The target was a nucleoside hydrolase, possibly a single domain of it. Its binding site combined an exposed strand, which paired with the first strand of a 77-residue minibinder, and a neighbouring surface of nonpolar and acidic side chains.

Target sequence: MSKKPFHKHEESDVEVTFIDGEVKVYRITAGVSVGGYLAREAGESGILSLWNAQESTAIPIAHIREWKIKPVQPVQEEASA

Starting binder: ESFIERAIRDLGIDPYNPNMTAAEMGALAKRVLRYAAKNGDDPNLVPEYITIIPPKASPYSIEPPRYEINIRWVRKQ

The two are predicted to dock like this:
């Protein structure tokens, strides 16, 4: 029953809007398809858990107005004058 | 004793573990969040979120690096 996928590290950005209107973006080590898993886990535990290699954040869903998951978007590189 | 040090003691956390996976850090963050919600020092504050950051070695310190555990407290309405 062991399965070892040979995927490169996929990343996504989870944008969380808190009840007070603050917006924060969390980079996670998973592709956007994980959104259903995150929603199910958050609903079962009451906690949205967002983690990558650099940090792990846990947020009670009672403090979240909404959240959405997006693919990592390329940062537009601006040449400085 | 700070709240974070008390949480570390009460939860049995090894803050020096260099080998915690991302999933293990996520589980730990949930444990700390639940602990903080129950055991906060100020009854008017609740934890809005917890962040755990893995240790980063520093060439300017002889102390072993530790996990950083950060709690954002907000006023309960």

All structures and binding effects described here were predicted by computation, and none was measured in the laboratory. Residues belong to the binder unless marked as the target's.

## A23→W and I53→G

A23, in helix 2, only grazed target W51, while I53, in strand 1, brushed target Q54 and E55. The takeaway for A23→W with I53→G was that predicted binding held steady. W23 lightly touched target Y37, G53 kept the same faint contacts, and E48 lost a backbone hydrogen bond to target H63. Both positions seemed peripheral, and neither substitution was kept.

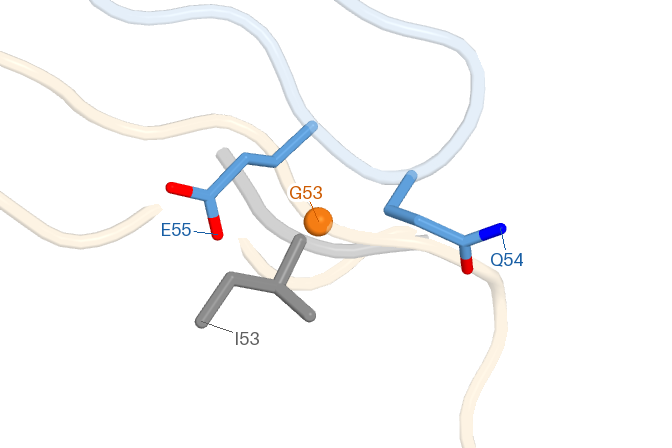
I53→G beside target Q54 and E55, with the old side chain in gray, the new residue in orange and target residues in blue. Only one of the repeated predictions is pictured each time, with dashes for its possible hydrogen bonds; the text follows the consensus of the predictions, so the two can differ.

## K30→M

K30, in helix 2, rested against target I47. The K30→M mutant was predicted to bind worse and was dropped. It could not be placed reliably on the target, but methionine is similarly long and uncharged, so the positive charge may have mattered.

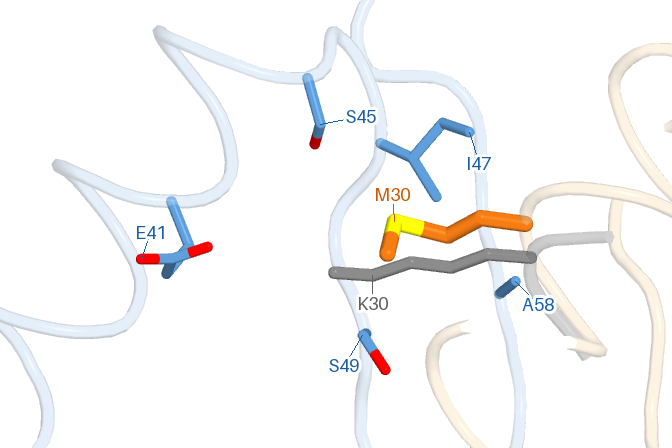
K30→M with target E41, S45, I47, S49 and A58.

## G26→R and R72→K

G26, in helix 2, made a backbone hydrogen bond to target S56, and R72, in strand 2, skimmed target E22. Binding-wise, the mutant with G26→R and R72→K was predicted to be greatly improved, and it became the best design so far.

R26 formed a salt bridge with target E41, hydrogen-bonded to target Y37 and S49, and lay against target W51. K72 made no lasting contact, A22 left target W51, and E48 lost its backbone bond to target H63. Arginine's reach and charged tip plausibly suited this acidic and aromatic patch, although neither substitution was tested alone.

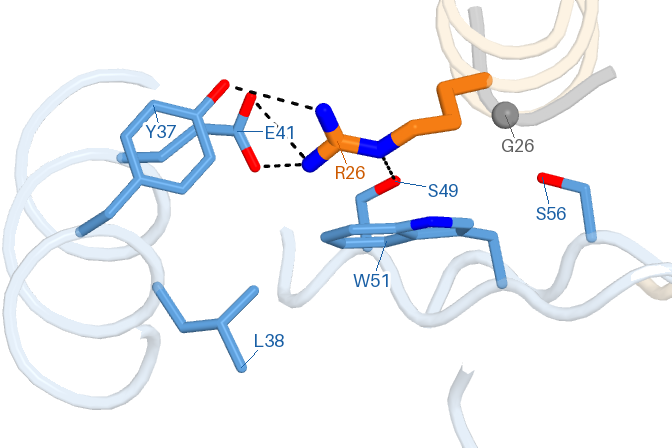
G26→R among target Y37, E41, S49, W51 and S56.

## I53→Y

I53→Y replaced the strand 1 residue that brushed target Q54 and E55. In a word, the predicted effect was neutral. Y53 settled against target E55 to no apparent benefit, so I53 stayed.

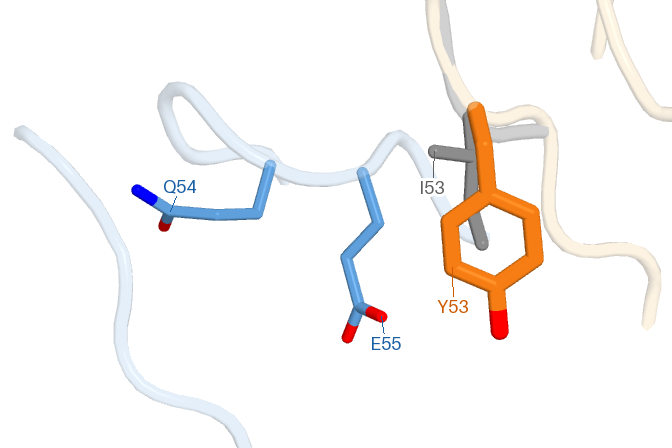
I53→Y beside target Q54 and E55.

## L33→V and I52→E

L33, in helix 2, nestled among target I47, A58, I59 and P60, while I52, in strand 1, paired backbone to backbone with target S56. The takeaway for L33→V with I52→E was that predicted binding deteriorated sharply, and both were discarded. No dependable complex emerged. Valine may have underfilled the nonpolar patch, glutamate may have disturbed the strand pairing, or both.

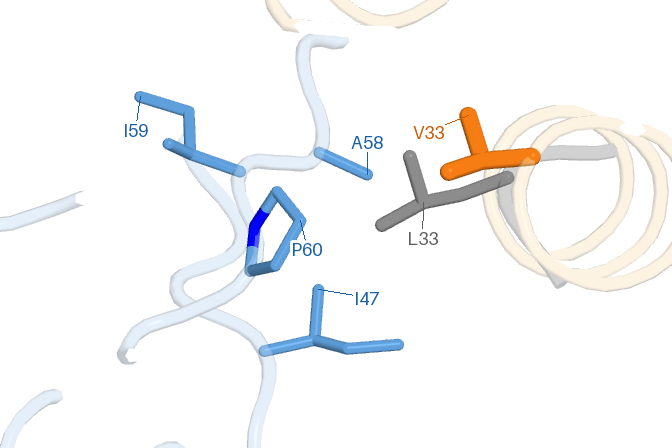
L33→V laid onto the earlier design's pose, with target I47, A58, I59 and P60.

## I50→L

I50, in strand 1, shared a backbone hydrogen bond with target A58. The I50→L mutant was expected to bind about equally well and was not kept. L50 made the same bond, suggesting that the pairing tolerated a differently branched side chain of equal size.

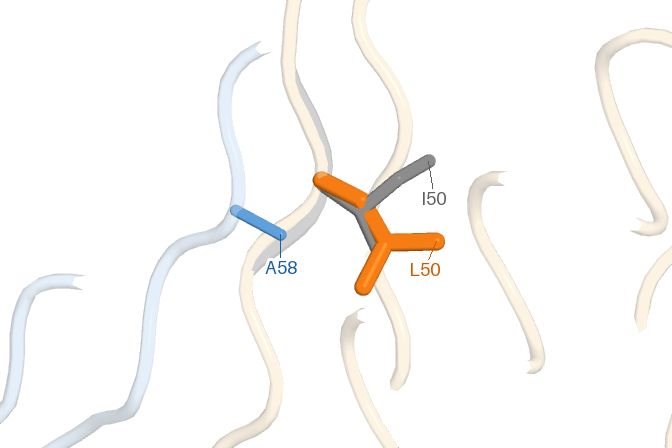
I50→L next to target A58.

## R34→L

R34, in helix 2, leaned on target I47. In modelled binding, the R34→L mutant was impaired, so R34 stayed. L34 had no persistent contact with the target, perhaps because leucine lacked arginine's reach.

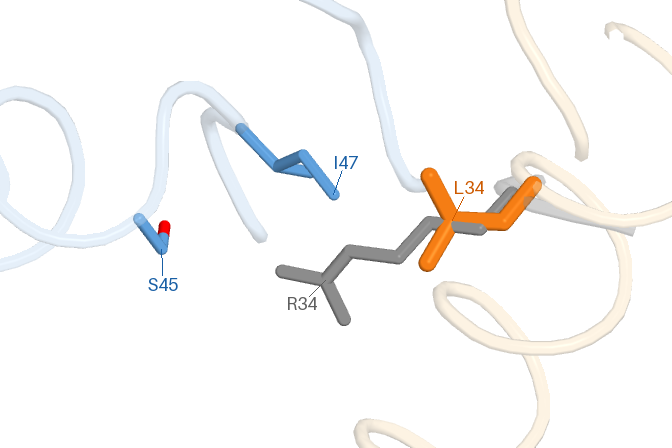
R34→L with target S45 and I47.

## I50→M and I52→H

I50 and I52 tied strand 1 to the backbone of target A58 and S56, respectively. Summed up, the prediction for I50→M with I52→H was far worse, and neither was kept. The bound arrangement was uncertain. Losing two beta-branched residues, which favor strands, might have loosened the pairing, but their separate effects were unknown.

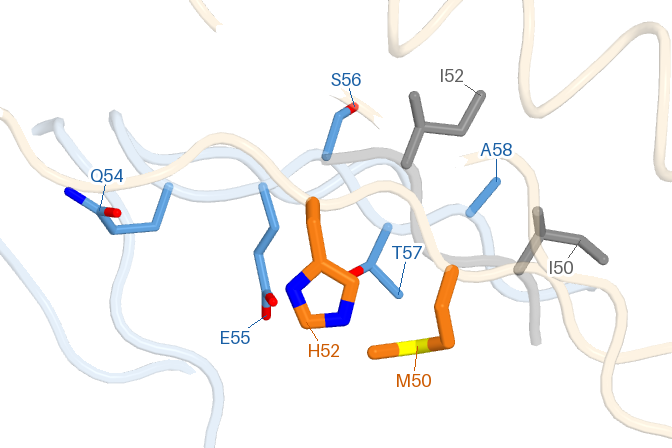
I50→M and I52→H laid onto the earlier design's pose, along target Q54 to A58.

## A29→N and T51→S

A29, in helix 2, scarcely reached target S56 and A58. T51, in strand 1, lay against target E55 and hydrogen-bonded to target T57. The upshot of A29→N with T51→S was a steep fall in predicted binding, and both were dropped.

N29 hydrogen-bonded to target S56 and pressed against target T57 and A58. S51 bonded to target E55 instead of T57, and R26 lost its bond to target S49. Crowding at position 29 or the redirected bond at position 51 could have outweighed the added contacts.

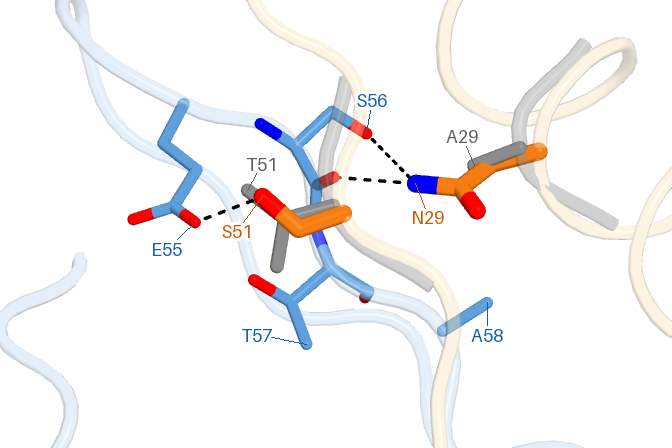
T51→S and A29→N with target E55, S56, T57 and A58.

## I52→V

I52 paired with the backbone of target S56. The I52→V mutant was predicted to bind about as well, and I52 was retained. V52 preserved the bond, so a smaller beta-branched residue appeared sufficient here.

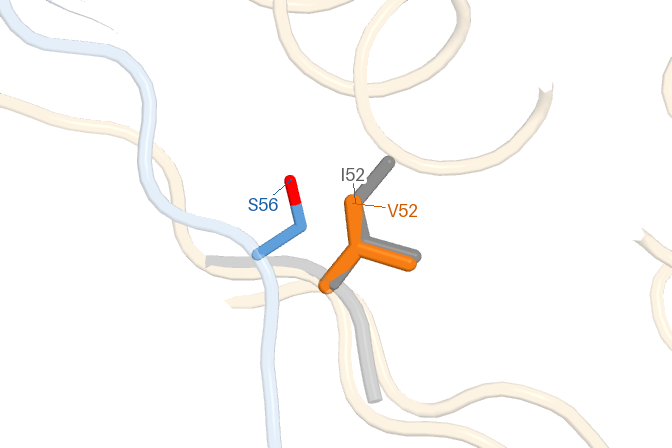
I52→V next to target S56.

## R26→L and E48→F

R26 engaged target Y37, E41, S49 and W51. E48, in strand 1, touched target F18 and sat near the like charges of target D20 and E22. For computed binding, the mutant with R26→L and E48→F was severely impaired, and it was set aside.

L26 merely rested on target S49, while L33 lost target A58 and I59, and R34 lost target I47. F48 contacted target F18 and H63, with a backbone hydrogen bond to the latter, and Y49 gained a bond to target K24. Those gains apparently could not offset the losses along helix 2.

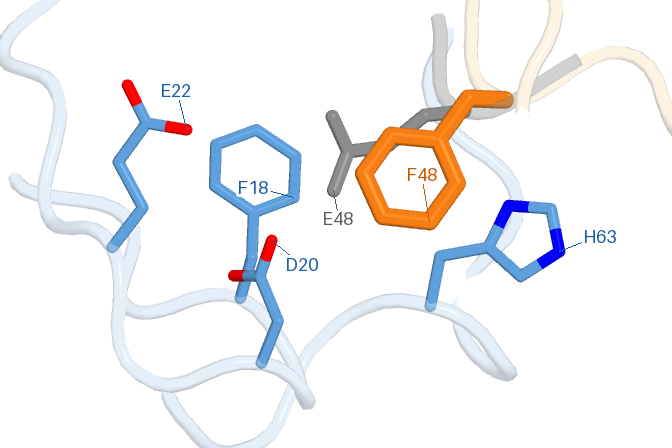
E48→F with target F18, D20, E22 and H63.

## T51→Q and K56→Q

T51 touched target E55 and hydrogen-bonded to target T57, whereas K56, in a loop, had no stable contact. In short, T51→Q with K56→Q was predicted to be much worse, and neither was carried forward. Q56 also stayed clear of the target. Q51, like S51 earlier, bonded to target E55 instead of T57, hinting that threonine's bond mattered, though position 51 was never changed alone.

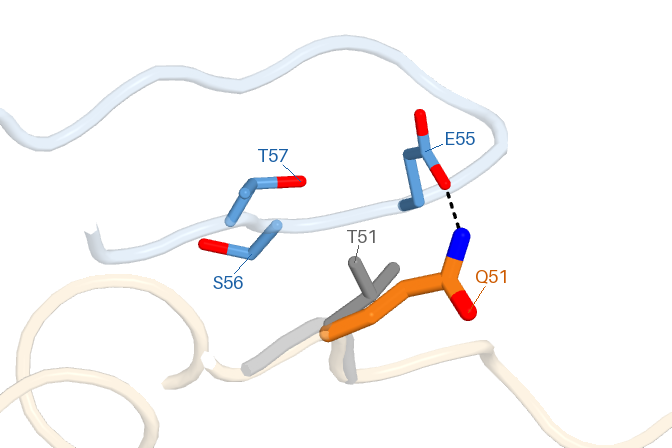
T51→Q with target E55, S56 and T57.

## L33→W

L33 occupied the patch formed by target I47, A58, I59 and P60. The takeaway for L33→W was that expected binding deteriorated greatly, so leucine stayed. The mutant found no convincing placement, possibly because tryptophan was too bulky for the space.

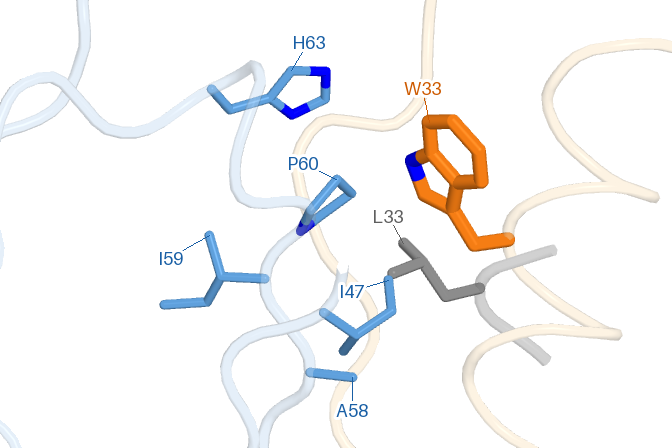
L33→W with target I47, A58, I59, P60 and H63.

## R26→Y and K56→Q

R26 bridged to target E41 and contacted target Y37, S49 and W51, while K56 had no regular partner. The mutant with R26→Y and K56→Q was predicted to bind far worse and was discarded. Its position on the target was unresolved. Losing arginine's contacts seemed the likelier cause, but K56→Q could not be excluded.

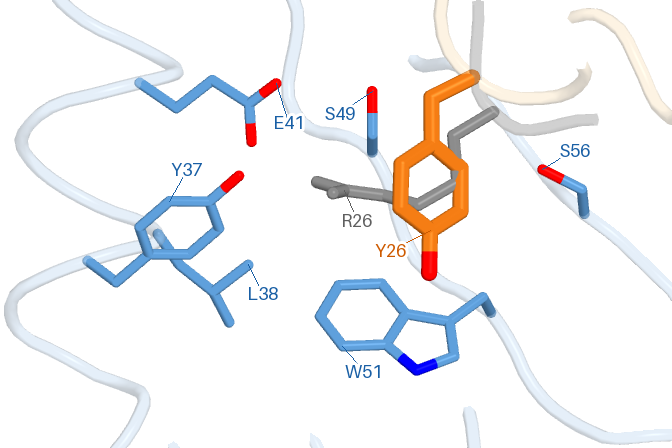
R26→Y among target Y37, E41, S49 and W51.

## P47→K

P47, in strand 1, made a backbone hydrogen bond to target H63. Binding-wise, the P47→K mutant was modelled as heavily impaired, and proline stayed. No trustworthy contacts were available to explain this, although proline's rigid ring may have helped position the strand.

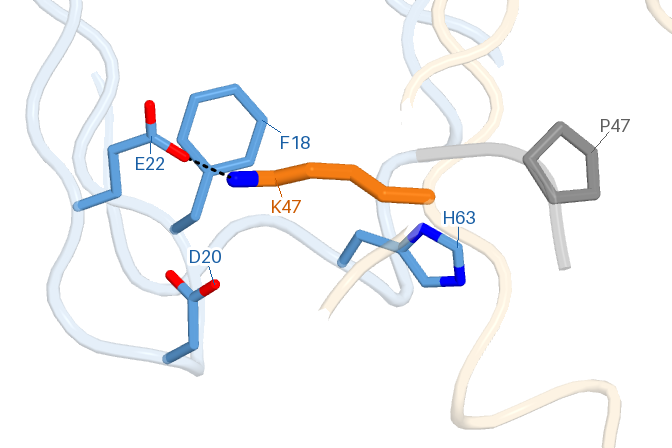
P47→K with target F18, D20, E22 and H63.

## R26→K

R26→K retained the charge of the residue that contacted target Y37, E41, S49 and W51. In a word, the prediction was worse, so R26 remained. K26 kept the salt bridge to target E41 and the bond to target Y37, but only touched target S49 and lost target W51. Arginine's flat, multi-donor tip probably offered more than charge alone.

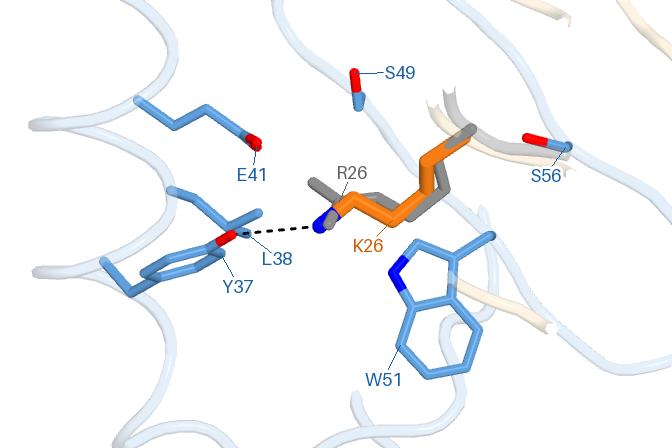
R26→K among target Y37, E41, S49 and W51.

## E48→K

E48 lay on target F18, close to the acidic target residues D20 and E22. The upshot of E48→K was that predicted binding improved, making this the best design so far. K48 still met target F18 and formed salt bridges with both acids, presumably turning repulsion into attraction.

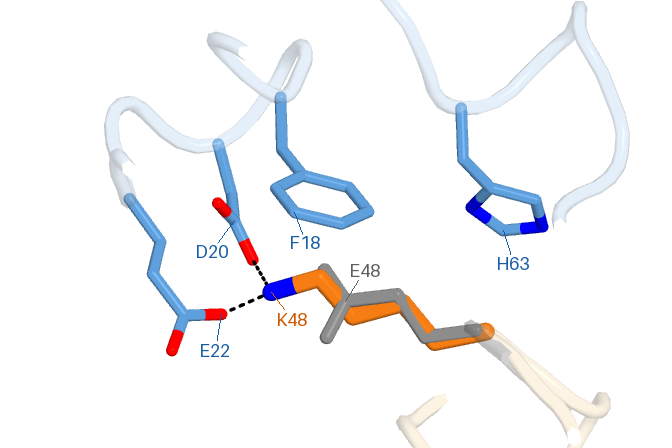
E48→K with target F18, D20, E22 and H63.

## R26→D

R26 paired with target E41 amid target Y37, S49 and W51. The R26→D mutant was expected to bind worse and was not kept. D26 retained only a hydrogen bond to target S49, and K30 lost a salt bridge that it had been making with target E41. A short, negative side chain seemed poorly matched to this acidic neighbourhood.

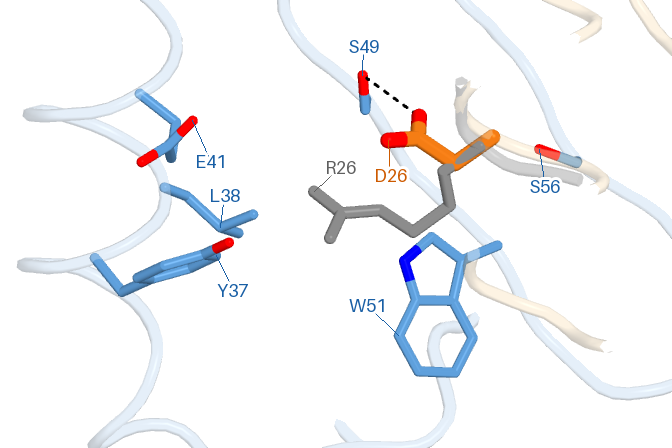
R26→D among target Y37, E41, S49 and W51.

## I50→V

I50 paired with the backbone of target A58. In predicted binding, the I50→V mutant was improved, and it became the best design so far. V50 kept the bond, and loop residue P54 came to rest on target Q54. Since leucine had been neutral, a smaller beta-branched residue may have seated the strand better, though the contacts at position 50 did not explain the gain.

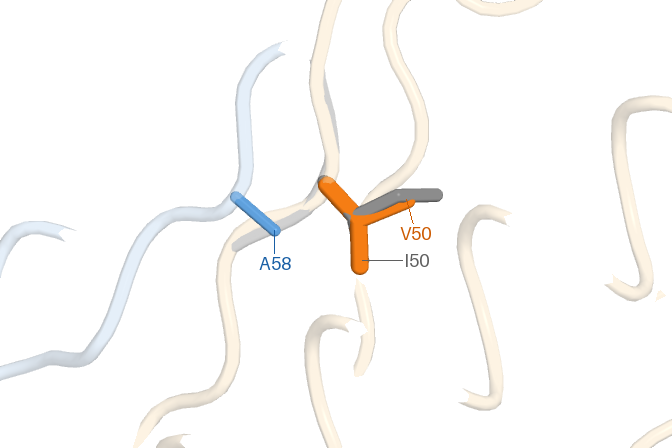
I50→V next to target A58.

## The final design and the target's preferences

The best design overall carried G26→R, E48→K, I50→V and R72→K. It was predicted to bind far better than the start, with a confidently modelled interface.

Final binder: ESFIERAIRDLGIDPYNPNMTAAEMRALAKRVLRYAAKNGDDPNLVPKYVTIIPPKASPYSIEPPRYEINIKWVRKQ

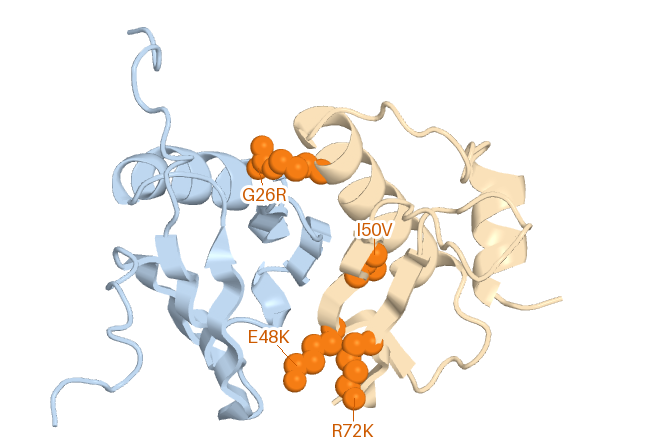
The final complex, with the target in pale blue, the binder in pale orange and side chains that differ from the start as orange spheres.

On helix 2, the predictions favored arginine at position 26, which met target E41, S49 and W51 in the final complex. They also favored long, positive side chains at 30 and 34 over target I47, and a medium-sized leucine at 33 against target I47, A58, I59 and P60.

On strand 1, they favored proline at 47, a positive charge at 48 beside target D20 and E22, and a beta-branched run along target S56 to A58: valine at 50, probably threonine at 51, and isoleucine or valine at 52. Y49, never varied, contacted target F18, K24, T57 and I59, while positions 23 and 53 appeared tolerant.

The predictions argued against acidic residues at 26 or 48, a bulky ring at 33, nonpolar replacements at 30 or 34, and lysine at 47. Added contacts were not favored when they came with the loss of established ones.